Q: What surface of the target does this minibinder cover?

A: The target is a DUF4375 domain-containing protein from Planctomycetaceae. The binder covers a patch of helices bearing nonpolar and aromatic side chains, along with neighboring loops, one of them acidic. All structures and binding outcomes here are computed predictions, not assay results.

Q: The target sequence is: MSERLEEKTNPLMEAVTSDARWELEDELLVQVLGFTLYGYAFGVGRVIFLMDVEDINASVAGQLAALGVGPKYAQGLVEAAFECFMNEEDQSVHSQLVNIGHSHIASEDLSECVESIFKNTETLREHME

The 63-residue starting binder is: MTYHEKLERMLARLKAEGKPENALLIDFAEFQLAFFASVGYDPDEEGAHLPPEEREEYRRRRQ

Co-folded model of the target and the binder:
Amino acid sequence: MSERLEEKTNPLMEAVTSDARWELEDELLVQVLGFTLYGYAFGVGRVIFLMDVEDINASVAGQLAALGVGPKYAQGLVEAAFECFMNEEDQSVHSQLVNIGHSHIASEDLSECVESIFKNTETLREHME
Amino acid sequence: MTYHEKLERMLARLKAEGKPENALLIDFAEFQLAFFASVGYDPDEEGAHLPPEEREEYRRRRQ
């Protein structure tokens, strides 16, 4: 089950992590990637593959950990993203990132999703600096 | 300056400005700080999102 999900999420992850702008040490970027990836994976897993939520969550947490994110941090991020996604009234930044990822589940080309990850990171970073 | 410190600085600035249009960014920062508390985040350490054994190496490479 998770292998099929990962066949869909791997191209997204590879495109992001092979981009010259990618840096694991950039915690804000990791956050933006994590929430965006979750929305995409949830949509693909639930809508296309009819996976249980627990299996989707475990797959995403495992993918983040495989990138080098701490396992407890990755698990917490997935739990937070799940909470954002389940609350349709939520208009927070984190909920918006999840919804962006979810909006791409039928896309033929994930380049827009990849670009949104980097551009949203820079928009948020400008407010932090 | 750590990621946690940047978030706290941003939150303090936005609250001091008192503009209603900052509500979304205030919420972002408060969400992040609550998240850090829930996962046992070390606010004083750069690379706190990495496993503890990787944080020392990360700091060395950036010095």
């Amino acid at each position: 089950m998770s292998e099929r999900l990962e066949e869909k999420t791997n191209p997204l992850m590879e495109a992001v992590t092979s981009d010259a702008r990618w840096e694991l040490e950039d915690e804000l970027l990791v956050q933006v990637l994590g929430f965006t990836l979750y929305g995409y994976a949830f949509g693909v897993g639930r809508v296309i593959f009819l996976m249980d939520v627990e299996d989707i969550n475990a797959s995403v947490a495992g993918q983040l950990a495989a990138l080098g994110v701490g396992p407890k941090y990755a698990q917490g991020l997935v739990e937070a993203a799940f909470e954002c996604f389940m609350n349709e009234e939520d208009q927070s930044v984190h909920s918006q990132l999840v919804n962006i990822g979810h909006s791409h589940i039928a896309s033929e080309d994930l380049s827009e999703c990849v670009e949104s990850i980097f551009k949203n990171t820079e928009t948020l970073r400008e407010h932090m600096e | 300056m750590t990621y946690h410190e940047k978030l706290e600085r941003m939150l303090a600035r936005l609250k001091a400005e008192g503009k209603p249009e900052n509500a979304l960014l205030i919420d972002f920062a408060e969400f992040q700080l609550a998240f850090f508390a829930s996962v046992g985040y070390d606010p004083d350490e750069e690379g706190a999102h990495l496993p503890p054994e990787e944080r020392e190496e990360y700091r060395r490479r950036r010095q």

How do they fit together?

A: The binder's first helix lies against target His127 and Met128, and its second runs across the patch from target Val93 to Tyr73. The following loop and third helix meet the target around Leu24 and Glu25. This design is the current lead until a mutant beats it.

Q: True or false: compared with the current lead, A48E changes predicted binding very little.

A: True. Binder Ala48, in the loop, only grazes target Tyr73, and glutamate does the same. Binder His49 loses its hydrogen bond to target Glu27 at no apparent cost. The lead stays.

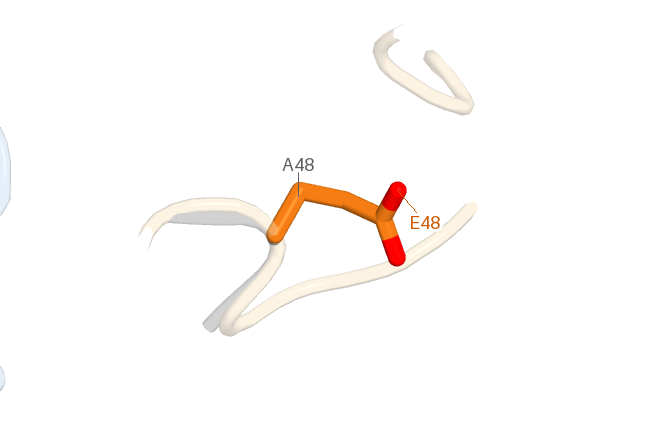
A48E has no target residue near enough to draw; close-ups show the old side chain in gray, the new in orange and target residues in blue. In every panel, a dashed line is a polar contact in that particular model; some don't hold up in repeat predictions, and the text doesn't count them.

Q: Good or bad for predicted binding: F31M+H49L?

A: Bad. Binder Phe31, on the second helix, rests against target Phe35, Ala80, Cys84 and His94. Binder His49 hydrogen-bonds to the target's Leu24 backbone and Glu27, and contacts Glu25, Val30 and Tyr73. Leucine cannot make side-chain hydrogen bonds, but the mutant has no reliable model, and neither replacement can be blamed alone.

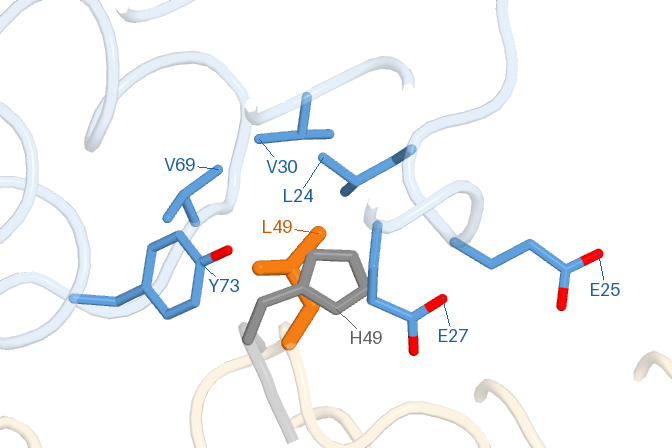
H49L with target Leu24, Glu25, Glu27, Val30 and Tyr73.

Q: Is modelled binding worse or better with L25N?

A: Worse. Binder Leu25, on the second helix, lies against target His127. The mutant's placement is uncertain, but a shorter, polar asparagine plausibly covers that ring less well.

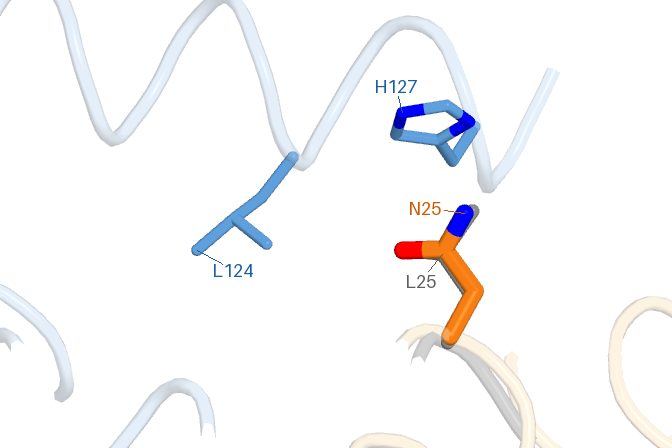
L25N with target Leu124 and His127.

Q: If the L7V mutant were made, would it lose grip on the target?

A: No, its grip is predicted to tighten. Binder Leu7, on the first helix, packs against target Met128, which the shorter valine only brushes. Binder Gln32 also stops packing against target Gln31, so the contacts do not explain the gain. L7V becomes the current lead.

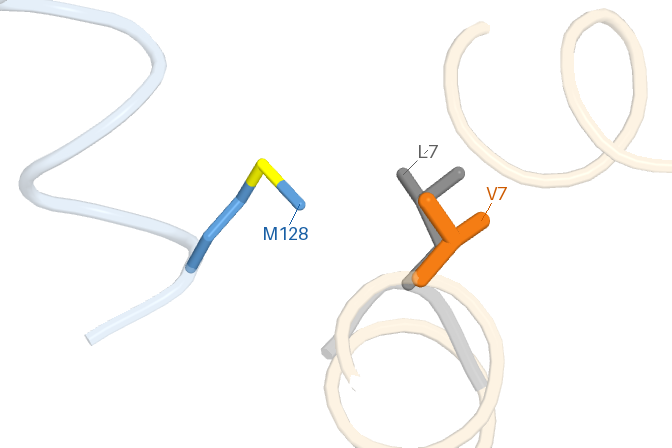
L7V with target Met128.

Q: Assuming F31Q+A48Y were built, would it beat the current lead?

A: Probably not; they are predicted to be even. Binder Gln31 keeps only target His94 among the phenylalanine's partners, and Tyr48 skims target Glu27 and Tyr73. Binder Val39 trades contact with target Gly76 for a backbone hydrogen bond to Lys72, Val7 settles against target Met128, and His49 loses its bond to target Glu27. Gains and losses may cancel, and the lead stays.

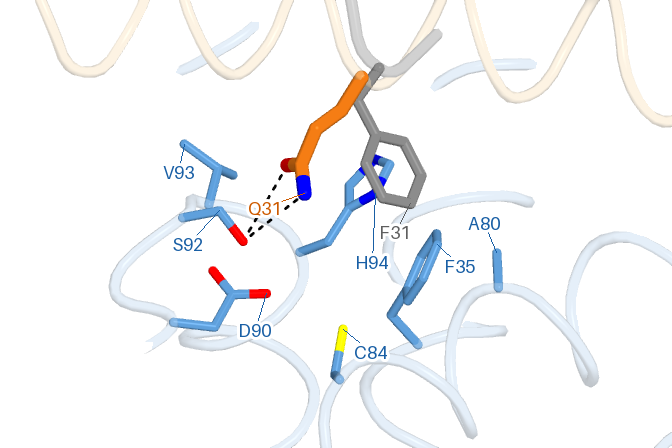
F31Q with target Phe35, Ala80, Cys84 and His94.

Q: True or false: L25K+F31N changes predicted binding very little.

A: False; it deteriorates sharply. Nonpolar binder side chains facing target His127 and the patch around target Phe35 become charged and polar, respectively. No trustworthy model emerges, and this pair alone cannot show which replacement costs more.

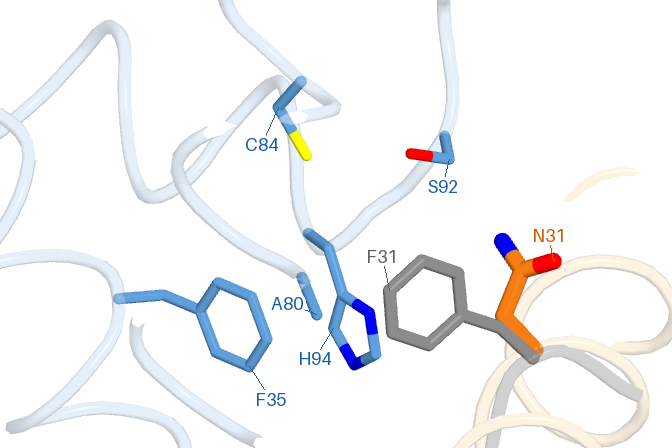
F31N with target Phe35, Ala80, Cys84 and His94.

Q: Good or bad for binding: F28H?

A: Very bad, by prediction. Binder Phe28, on the second helix, sits against target Val93, His94 and Leu124. The mutant cannot be placed confidently, but a smaller, polar ring probably suits these largely greasy neighbors poorly.

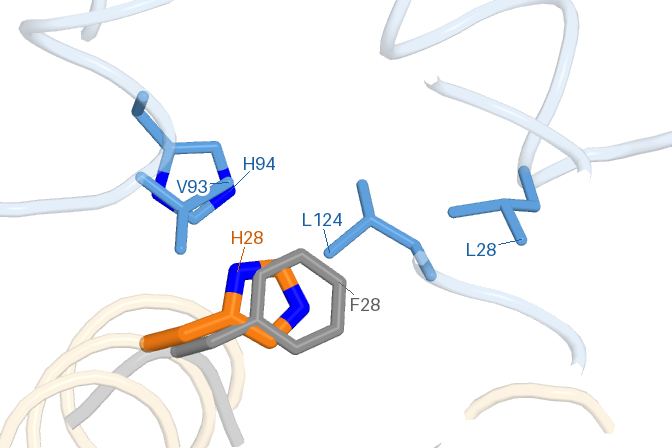
F28H with target Leu28, Val93, His94 and Leu124.

Q: Is predicted binding worse or better with F28M?

A: Worse, though less so than with histidine. Methionine keeps target Val93 and Leu124 but loses His94, and binder Val39 leaves target Gly76. Together, these mutants suggest that the site favors both nonpolar character and a broad ring.

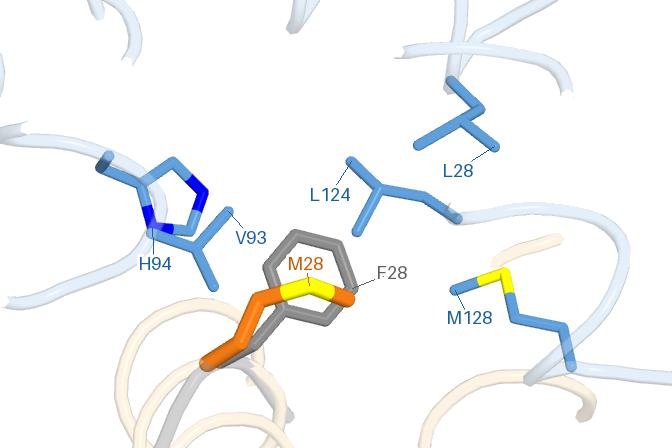
F28M with target Val93, His94, Leu124 and Met128.

Q: Would a Y3F+F35L mutant lose grip?

A: Yes, its modelled grip loosens greatly. Binder Tyr3, on the first helix, contacts target Glu27, Leu28 and Met128, while binder Phe35, on the second, covers target Tyr73, Gly76 and Leu77. One loses a hydroxyl and the other a ring. Either could matter, and there is no dependable structure to consult.

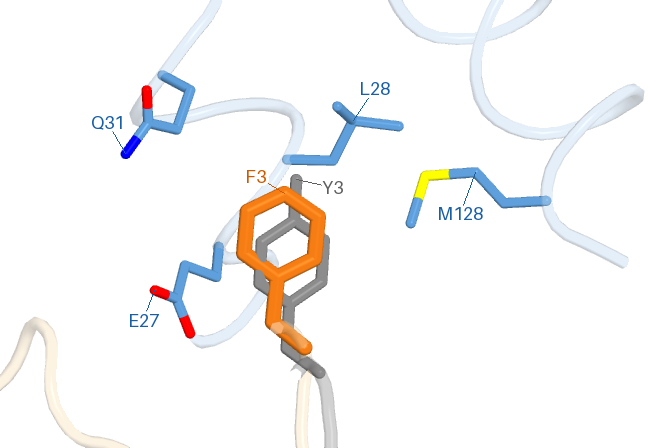
Y3F with target Glu27, Leu28, Gln31 and Met128.

Q: Would L25K alone beat the current lead?

A: Probably not; it is predicted to fall short. Lysine still lies against target His127, while binder His49 loses its bond to target Glu27. Since asparagine also does worse, binder position 25 seems to prefer a nonpolar side chain. The drop is smaller than with L25K+F31N, suggesting that Asn31 adds harm in that pair.

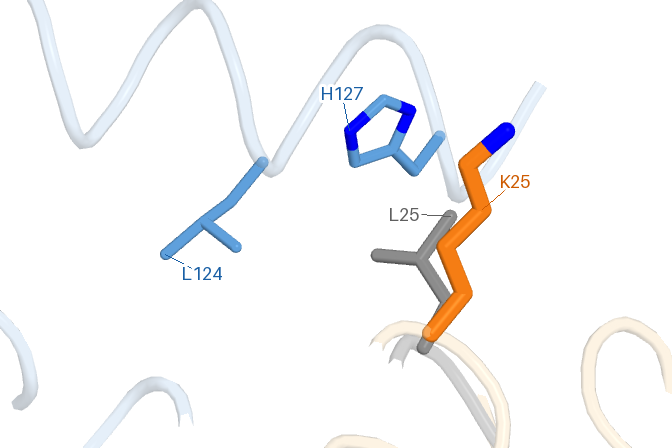
L25K with target Leu124 and His127.

Q: True or false: F31A changes predicted binding very little.

A: True. Alanine gives up target Phe35, Ala80 and Cys84 and hardly reaches His94, while binder Phe28 gains contact with target Met128. Despite its many neighbors, the binder's Phe31 ring appears dispensable. With no gain, the lead stays.

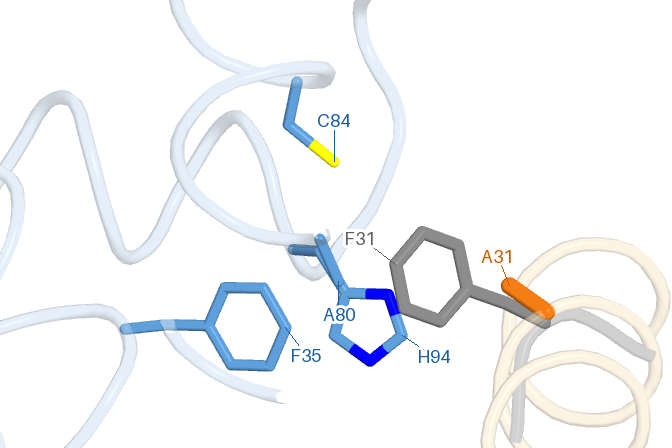
F31A with target Phe35, Ala80, Cys84 and His94.

Q: Good or bad for predicted binding: P51S?

A: Very good. Binder Pro51, in the loop, rests on target Val69 and Gly70. Serine instead hydrogen-bonds to the backbone of target Gly68 through both its backbone and its side chain. Proline has no backbone NH, so replacing it may let the loop dock more closely. Binder Glu54 also gains contact with target Leu24 and Gly68, although His49 loses its bond to target Glu27. The current lead now carries L7V+P51S.

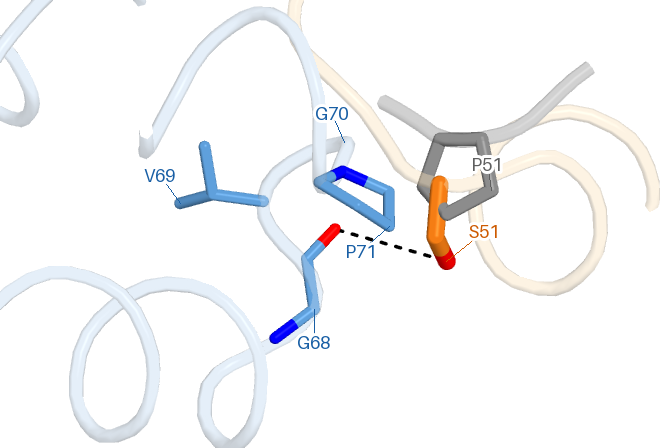
P51S with target Gly68, Val69, Gly70 and Pro71.

Q: Is modelled binding worse or better with Y58R?

A: Neither; it is about unchanged. Binder Tyr58, on the third helix, leans on target Glu25. Arginine keeps that contact and adds a salt bridge, but binder Ser51 loses its side-chain bond to target Gly68. Salt bridges often gain little over interactions with water, which may apply here. The lead stays.

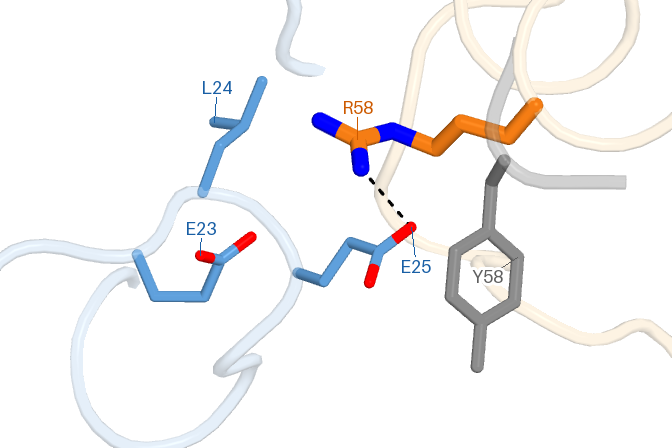
Y58R with target Glu23, Leu24 and Glu25.

Q: If V7L+F36L were made, would it lose grip?

A: No, its grip is expected to tighten. Restoring binder Leu7 restores packing against target Met128. On the second helix, binder Phe36 only grazes target Glu27, Gln31 and Tyr73, whereas leucine nestles against Tyr73. It is tempting to credit Leu36, since valine earlier beat leucine at position 7, but no mutant isolates it. Both replacements join Ser51 in the current lead.

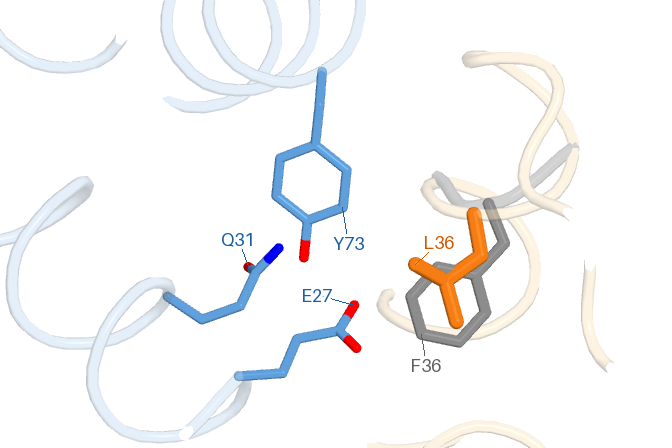
F36L with target Glu27, Gln31 and Tyr73.

Q: Assuming L50F were built, would it beat the current lead?

A: Probably not; it is predicted to fall far short. Binder Leu50, in the loop, touches target Leu24. Phenylalanine also reaches target Glu25, and binder Arg61 loses its salt bridge to that glutamate. The ring may crowd this corner, and a new hydrogen bond from binder Arg9 to the target's Met128 backbone does not compensate.

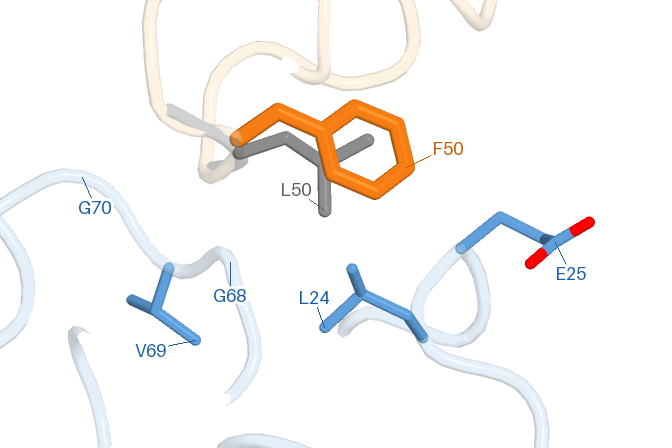
L50F with target Leu24, Glu25 and Gly68 to Gly70.

Q: True or false: Q32R changes predicted binding very little.

A: False; it deteriorates greatly. Binder Gln32, on the second helix, hydrogen-bonds to target Gln31 and His94. Arginine keeps the Gln31 bond and forms a salt bridge with target Glu27, but only packs against His94. Binder Tyr3, Phe31 and Leu36 lose contact with target Glu27, Ala80 and Tyr73, respectively, suggesting that the longer side chain unsettles the fit.

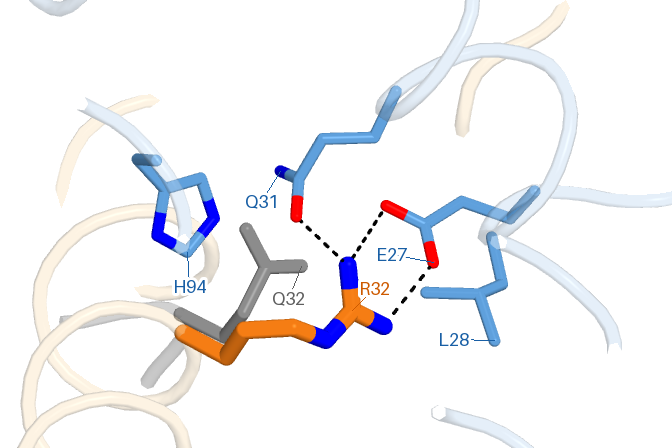
Q32R with target Glu27, Leu28, Gln31 and His94.

Q: Good or bad for predicted binding: Y58F?

A: Neither good nor bad. Phenylalanine leans on target Glu25 as tyrosine does, so the binder's hydroxyl seems unnecessary here. The lead stays.

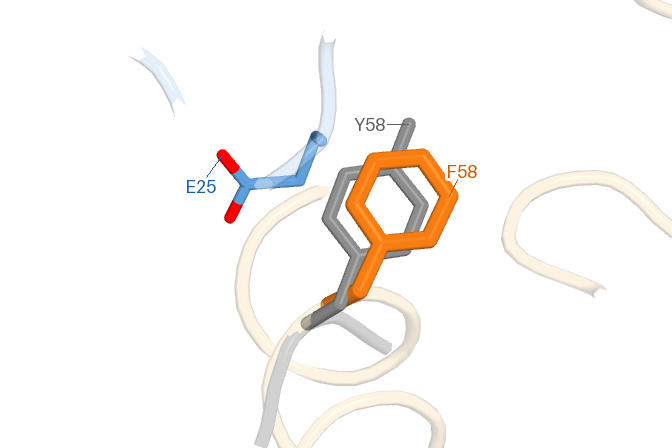
Y58F with target Glu25.

Q: Is binding worse or better with Y3I?

A: Far worse, by prediction. Isoleucine still touches target Glu27, Leu28 and Met128. Binder Lys6 gains contact with target Met128, and binder Leu36 loses target Tyr73. These shifts hardly explain so large a drop, though tyrosine's shape or hydroxyl may matter, which would also fit Y3F+F35L.

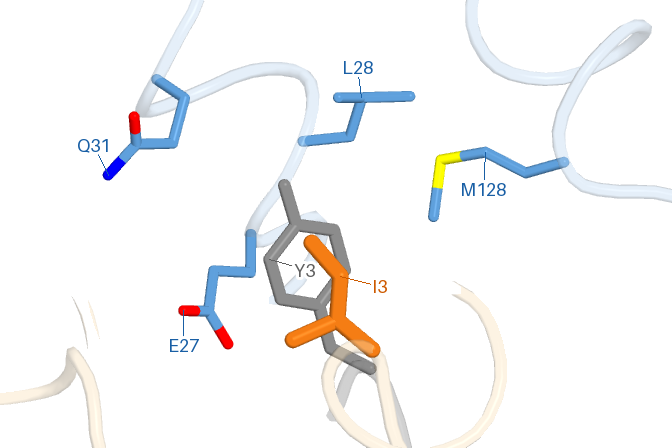
Y3I with target Glu27, Leu28, Gln31 and Met128.

Q: Would an L7F+S51R mutant lose grip?

A: Yes, its predicted grip loosens. Binder Phe7 contacts target Met128 as leucine does. Binder Arg51 keeps serine's backbone bond to target Gly68, packs against that glycine and bonds to the target's Ala65 backbone. Binder Lys6 again gains target Met128, while Leu36 loses target Tyr73. The added bulk may shift the binder, but the replacements' effects cannot be separated.

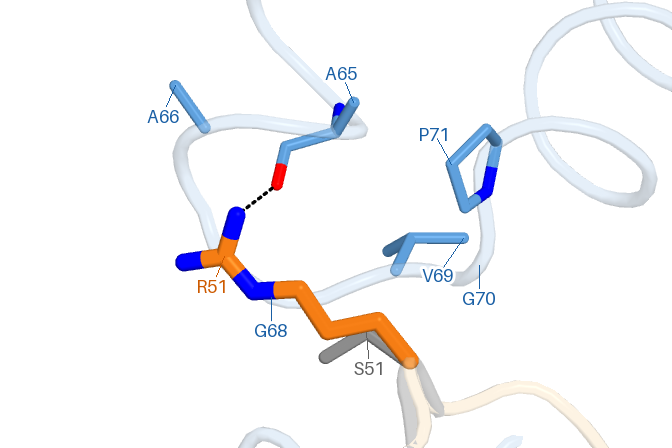
S51R with target Ala65, Gly68, Val69 and Gly70.

Q: Which design comes out best?

A: The one carrying F36L+P51S, with binder position 7 back at leucine. It is predicted to bind far better than the start, with a confidently modelled interface.

Its sequence is: MTYHEKLERMLARLKAEGKPENALLIDFAEFQLAFLASVGYDPDEEGAHLSPEEREEYRRRRQ

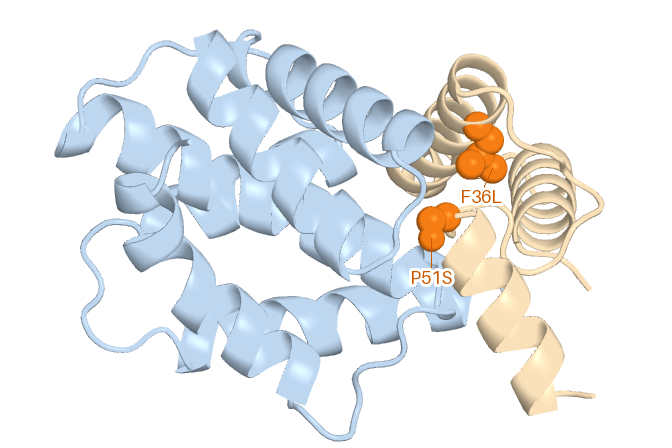
The final complex, with the target in pale blue, the binder in pale orange and side chains that differ from the start as orange spheres.

Q: What does this target want from a binder?

A: The predictions favor tyrosine at binder position 3, against target Glu27, Leu28 and Met128; leucine at 25, against target His127; and phenylalanine at 28, against target Val93, His94 and Leu124. They favor glutamine at 32 to hydrogen-bond with target Gln31 and His94. In the loop, they favor leucine at 50 and serine at 51, whose backbone can bond to target Gly68. Binder Phe35, Leu36 and His49 all meet target Tyr73 and look worth keeping, though each is changed only in combination.

Binder position 48 tolerates glutamate, 58 tolerates arginine or phenylalanine, and 31 tolerates alanine despite phenylalanine's broad contact. The predictions argue against polar side chains at binder positions 25 and 28, isoleucine at 3, arginine at 32 and phenylalanine at 50, even where the replacement makes a new contact.